Our target is an NADPH-dependent FMN reductase from Bacteroidota, or possibly one domain of it. The site is a patch of helices and loops bearing both charged and aromatic side chains.

Here is the target: MSMRLLTIGASSSRKSINRAFAIWAGQQFDADLDDVDLNDFEMPIYSEDRQAESGIPSLAHDFKSKIKACDGIIVSFAEHNGSYTAAFKNIIDWVSVIDKELWEQKPMLLLSTSPGRRGGKTLLELAVNDFPLRAGRVCAHFALPSFYANFENGIKDQTIRLEFDIAAGALREAIAASASTSY

And here is the starting binder, a nanobody: QVQLVESGGGSAQPGGSLRLSCAVSGSTLTIVELGWFRQAPGKQRELVARIDRYLGETNYADSVKGRFTISRDNGWNTVYLQSNSLKPEDSAVYYCNVEMFDNEVEEFYDYWGQGTQVTVSS

In silico complex, binder last:
């Protein structure tokens, strides 16, 4: 039985280190990966007027379907001005009007990285508190500081790698527990 | 400080090949991307090819896909452009580009070579 992971780099930059980190993290699992490129989900900026006038974009439903189809989710956040990137936030705003249980109780691993020493930690801490309010089962979180110093084809430092492996193990256990539970 | 030295330019016949090289030296900053751009007279400088060190991706301009190949040495100090099936419209000054990151000040920097002429007879 093949596990399916949704991996999300929460940035629309084509040079997205967070997309690279999310994909790499998913590759540490024995799983089929559904890699999301946020550029495939460009929608008008959410507003109530746009929703009333034109309805919910089909891309928002496509994104929701990816959440529904997966066994677990890995998100790596890019931080813009202490918050989510606009591209990610807009997707979340549109998807949230489909169903308030946005993440459908899926087990989640929340990551962040940046070129700087904080590694996106401020936003990661905010997301850890926010995602459960939208039905995300946050199993663990991990920030990778100083991406270009600490990452090349994987996390280079063995101590940092062990911390990541513990976080990934929590997601793996949560997914396995869900699969064994008859619903 | 940072020096980018291009070589391998020159003249070619249509259908011919040239291999451009660029040696990067003079800095301890982290190289994150190597690339080639070109500029023909009267036109804007355009991307030809680039290779992202940490993302493992290459990108090519549509006009050169399938004909040009970017590569680099294992140390990420030399970038190459193998330019096959050359056409007159490939005639331009070709510039080497490197993007670096300074972990101390947390800033990106772009550096450029002085350019090498490629001329394909028409």

Residues are numbered sequentially along each chain, without an antibody numbering scheme. Every structure and outcome you'll meet is a model's prediction, plausible but unmeasured. Each variant is built on the running best, initially this nanobody, which the model cannot place on the target with confidence.

We begin with the binder's Thr30→Val in CDR1 and Glu104→Asp in CDR3. If these go ahead, the running best is predicted to remain the better binder. One removes a hydroxyl and the other shortens an acid, but with no reliable pose before or after, contacts can't tell us why.

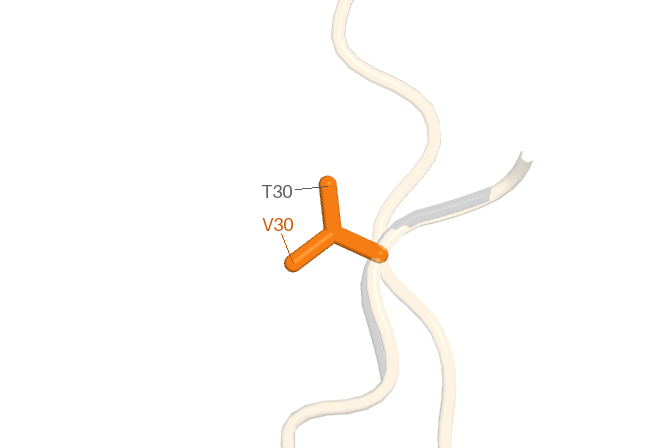
Thr30→Val, old binder overlaid on the new pose, with no target residue near enough to draw; close-ups show old side chains gray, new ones orange and target residues blue. The close-ups each come from a single predicted structure, whose polar contacts are dashed; some don't hold up in repeat predictions, and the text doesn't count them.

Take Arg50→Ile and Tyr54→Lys in CDR2, with Glu106→Asp in CDR3. This variant is likely a looser binder than the running best. A positive charge moves along CDR2 and a ring disappears, and the placement stays uncertain.

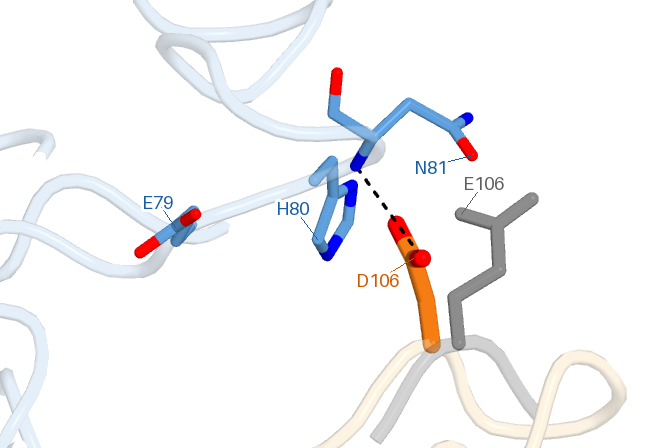
Glu106→Asp, old binder overlaid on the new pose, with the target's Glu79, His80 and Asn81.

For Val32→Phe in CDR1, with Arg53→His and Tyr54→Val in CDR2, the predicted call is worse. Rings are added and removed, yet we still have no trustworthy interface to read.

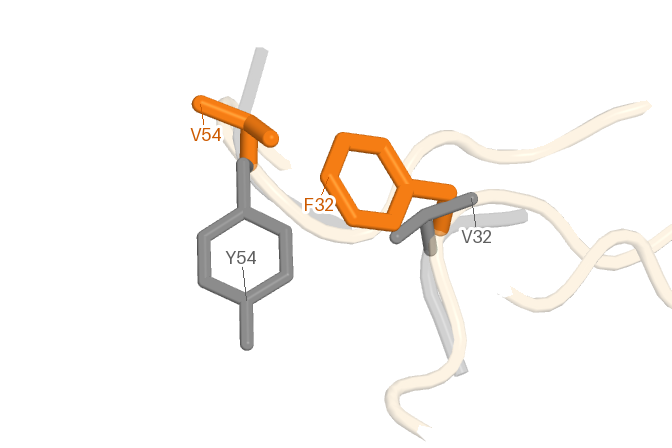
Tyr54→Val and Val32→Phe, old binder overlaid on the new pose, with no target residue in range.

Now Leu55→Phe in CDR2 and Phe101→Leu in CDR3. Judged against the running best, this variant's modelled hold is looser. Exchanging aliphatic and aromatic side chains leaves the pose unresolved.

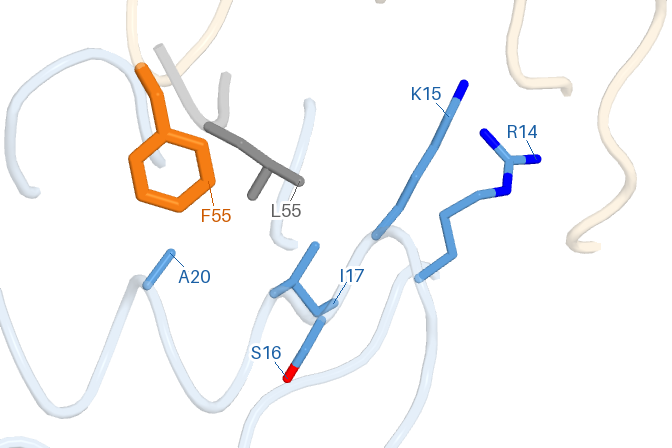
Leu55→Phe, with the target's Arg14, Lys15, Ser16, Ile17 and Ala20.

If I had to sum up the prediction for Leu55→Trp, Asn103→Val and Glu104→Trp in a word, it'd be worse. The extra hydrophobic bulk in CDR2 and CDR3 brings no dependable pose, so the starting design stays.

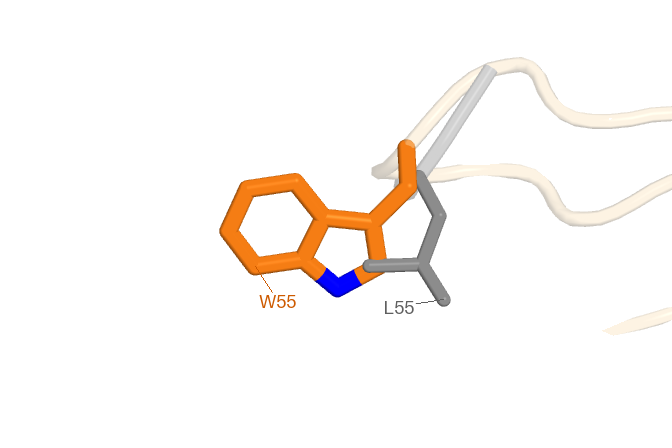
Leu55→Trp, old binder overlaid on the new pose, with no target residue in range.

Consider Leu29→Gly and Thr30→Val in CDR1, with Arg53→Lys in CDR2. If these go ahead, the running best is predicted to be far outperformed, and so we carry them forward. A confident pose appears. The binder's Val30 rests against the target's Tyr148, a natural pairing of nonpolar side chain and ring, while Lys53 forms a salt bridge with the target's Glu152. Gly29 makes no lasting contact, though it may free the loop. No substitution gets sole credit, and Val30 has already appeared in a losing variant.

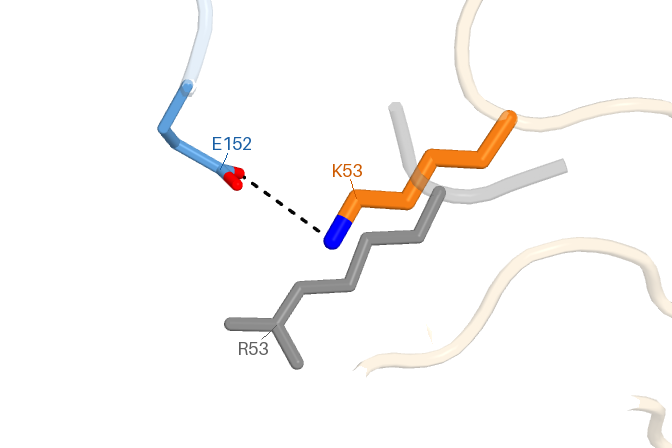
Arg53→Lys, with the target's Glu152.

With Tyr54→Leu and Phe101→Tyr, the binder is likely far looser than the running best. The binder's Tyr54 had nestled against the target's Phe147, Tyr148 and Phe151, and its Phe101 against Pro115 and Tyr148. Now the model loses the pose. Removing a ring from that aromatic cluster, or adding a hydroxyl at a largely nonpolar contact, could be responsible.

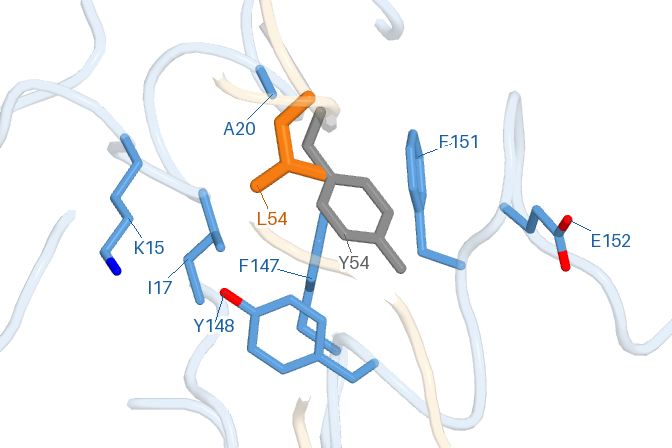
Tyr54→Leu, with target residues including Phe147, Tyr148, Phe151 and Glu152.

For Tyr54→Ile and Phe101→Trp, the predicted call is far worse. The same contacts are at stake, and again no reliable pose remains. Branched isoleucine may fit the cluster poorly, or tryptophan may crowd the target's Pro115; we can't separate the two.

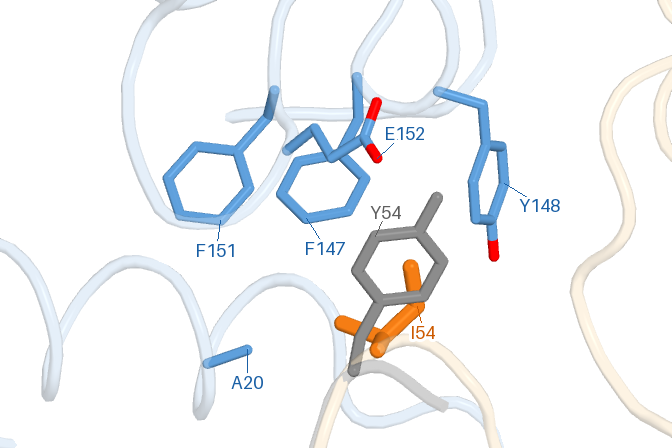
Tyr54→Ile, with the target's Ala20, Phe147, Tyr148, Phe151 and Glu152.

Next come Glu33→Asp in CDR1, Leu55→Met in CDR2 and Phe108→Trp in CDR3. Against the running best, the modelled hold is much looser. Beforehand, Glu33 lay against the target's Lys15, Leu55 against Lys15, Arg19 and Ala20, and Phe108 against Tyr148. Afterwards the placement is uncertain. These substitutions preserve chemical character, which suggests that shape matters too.

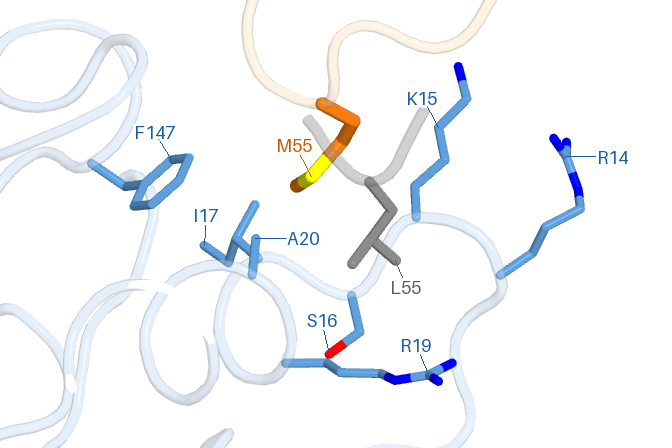
Leu55→Met, with target residues including Lys15, Arg19 and Ala20.

My one-word prediction for Glu33→Gln with Asp52→Val in CDR2 is better, and this becomes the running best. Gln33 only grazes the target's Lys15, while Val52 keeps the contact Asp52 had with it. Elsewhere, the binder's Tyr54 gains a hydrogen bond to Glu152, and its Arg50 is relieved of a close like-charge encounter with the target's Arg14. Losing acids beside a lysine sounds costly, but neither formed a salt bridge, and valine may suit the lysine's hydrocarbon stem.

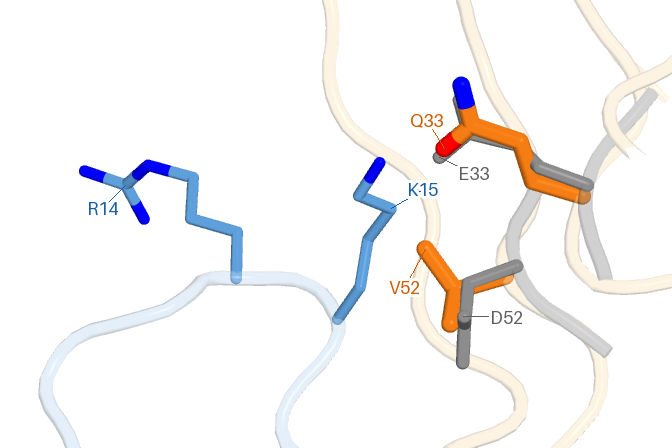
Asp52→Val and Glu33→Gln, with the target's Arg14 and Lys15.

If Leu55→Asn and Phe101→Leu go ahead, the running best is expected to remain much the better binder. The pose shifts. Asn55 gives up the target's Lys15, Arg19 and Ala20 and merely brushes Asn153, while Leu101 keeps Tyr148 but loses Pro115. Val52 leaves Lys15, and both the Tyr54 hydrogen bond to Glu152 and the binder's Glu57 salt bridge to Arg19 break. New contacts, including a backbone hydrogen bond from Tyr54 to Asn153, apparently can't make up for the lost nonpolar fit.

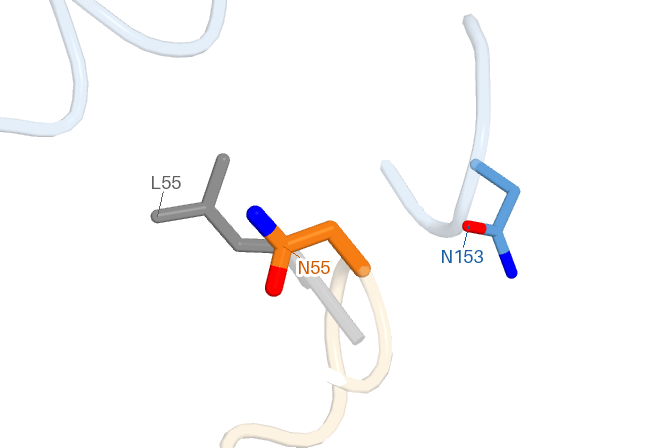
Leu55→Asn, old binder overlaid on the new pose, with the target's Asn153.

Try Asn59→His in CDR2 and Glu99→Gly in CDR3. The binder is likely looser than the running best. His59 leans on the target's Arg14, which Asn59 hardly reached, but Gly99 has no side chain to keep Glu99's salt bridge with Lys15. That missing charge pair is my main suspect.

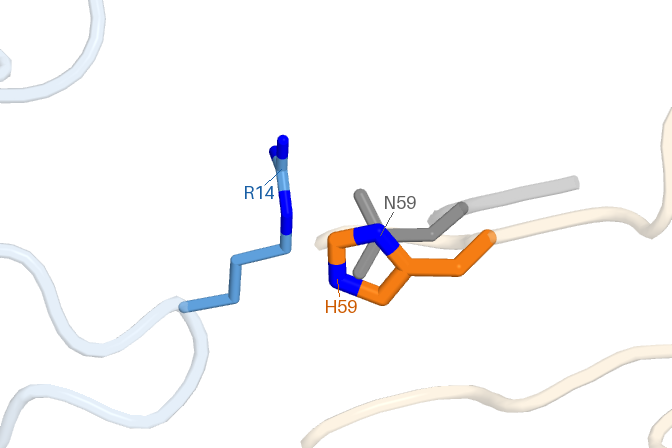
Asn59→His, with the target's Arg14.

For Tyr54→Met and Asn59→Tyr, the predicted call is no real difference, so the running best stays. Met54 keeps the target's Phe147 and adds Ala20, but loses Tyr148, Phe151 and the Glu152 hydrogen bond. Lys53's salt bridge goes too, and Leu55 trades Lys15 for Ile23. Meanwhile Tyr59 and Val52 settle against Arg14, and Val32 against Lys15. Gains seem to offset losses, so a ring at 54 isn't indispensable.

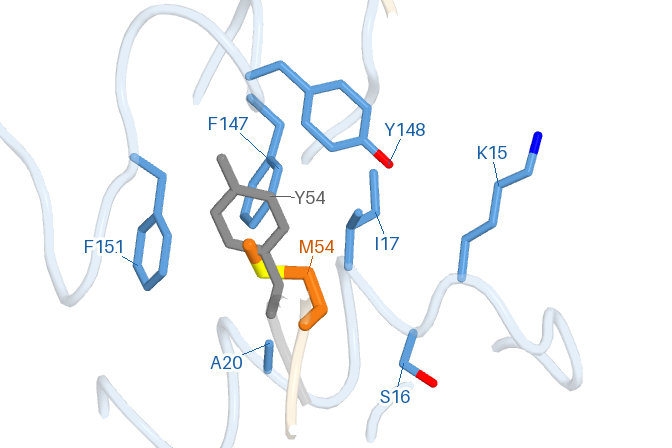
Tyr54→Met, with target residues including Ala20, Phe147, Tyr148 and Phe151.

With Gln33→Asp and Asn59→Arg, the modelled hold is about as firm as that of the running best, which we keep. Asp33 turns a glancing contact with the target's Lys15 into a salt bridge. However, Arg59 presses against the target's Arg14, and the binder's Arg50 now sits near Lys15. Repulsion between these positive charges plausibly cancels the attraction.

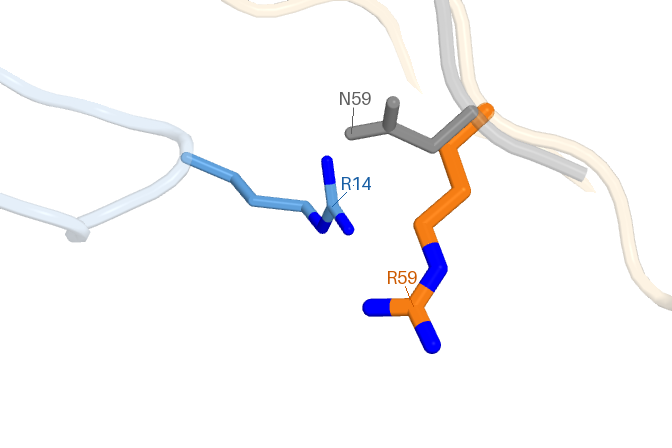
Asn59→Arg, with the target's Arg14.

If I had to sum up the prediction for Val32→Gly, Asn103→Leu and Glu106→Pro, it'd be far worse. Val32 had touched the target's Tyr148. Asn103 had lain against Tyr148 and Ala149, hydrogen-bonding to the latter's backbone, and Glu106 had paired with Arg117. Glycine offers no side chain, leucine no polar group and proline no charge. The pose becomes unreliable, and any of them could contribute.

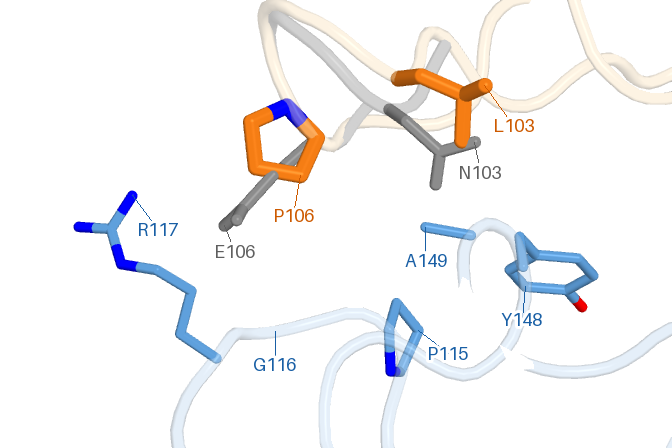
Asn103→Leu and Glu106→Pro, with the target's Pro115, Gly116, Arg117, Tyr148 and Ala149.

Now take Gln33→Glu and Glu57→Thr in CDR2. If these go ahead, the running best is predicted to be outperformed, so we adopt them. The restored Glu33 lies along the target's Lys15 and this time forms a salt bridge with Arg14. Thr57 surrenders the Arg19 salt bridge and only skims Arg14. Tyr54 trades its hydrogen bond to Glu152 for simple contact, and the binder's Arg50 moves against Arg14 despite their like charges. Glu33 may offset that repulsion, but these mixed changes don't fully explain the gain.

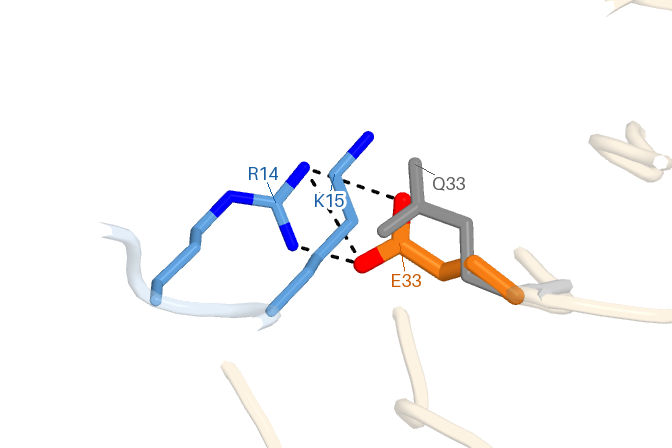
Gln33→Glu, with the target's Arg14 and Lys15.

That variant is the overall best, predicted to bind far better than the start and with a confident interface. It carries Leu29→Gly, Thr30→Val, Asp52→Val, Arg53→Lys and Glu57→Thr, with position 33 back at glutamate.

Here is its sequence: QVQLVESGGGSAQPGGSLRLSCAVSGSTGVIVELGWFRQAPGKQRELVARIVKYLGTTNYADSVKGRFTISRDNGWNTVYLQSNSLKPEDSAVYYCNVEMFDNEVEEFYDYWGQGTQVTVSS

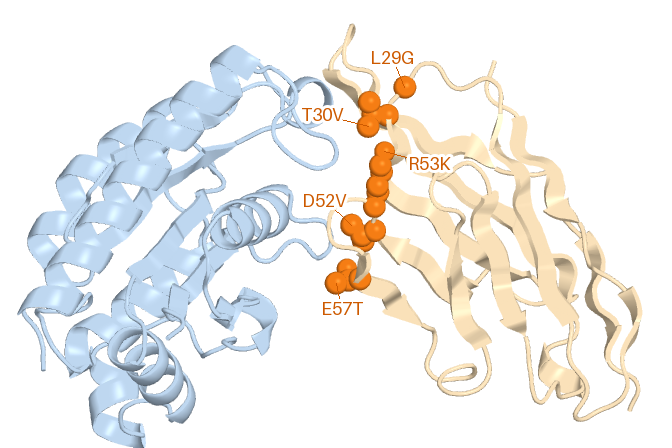
The whole final complex, with the target pale blue, the binder pale orange and side chains that differ from the start as orange spheres.

So what does this target want? Bearing in mind that the substitutions always came in groups, the predictions favor surrounding its Tyr148 with the binder's Val30, Val32, Tyr54, Phe101, Asn103 and Phe108. Tyr54 also reaches Phe147 and Phe151, Phe101 covers Pro115, and Asn103 supplies a polar group for the Ala149 backbone. Along the target's Lys15, they favor aliphatic side chains, Val52 and Leu55.

Around that packing, they favor complementary charges: binder glutamates at 33, 99 and 106 for the target's Arg14, Lys15 and Arg117, and a lysine at 53 for its Glu152. The salt bridge to Arg19 appears dispensable.

They argue against stripping the polar groups from binder positions 99, 103 and 106, and suggest caution with more positive charge near the target's Arg14 and Lys15. Be wary, too, of replacing the binder's Leu55 or Phe101, since every variant that altered either is predicted to bind worse.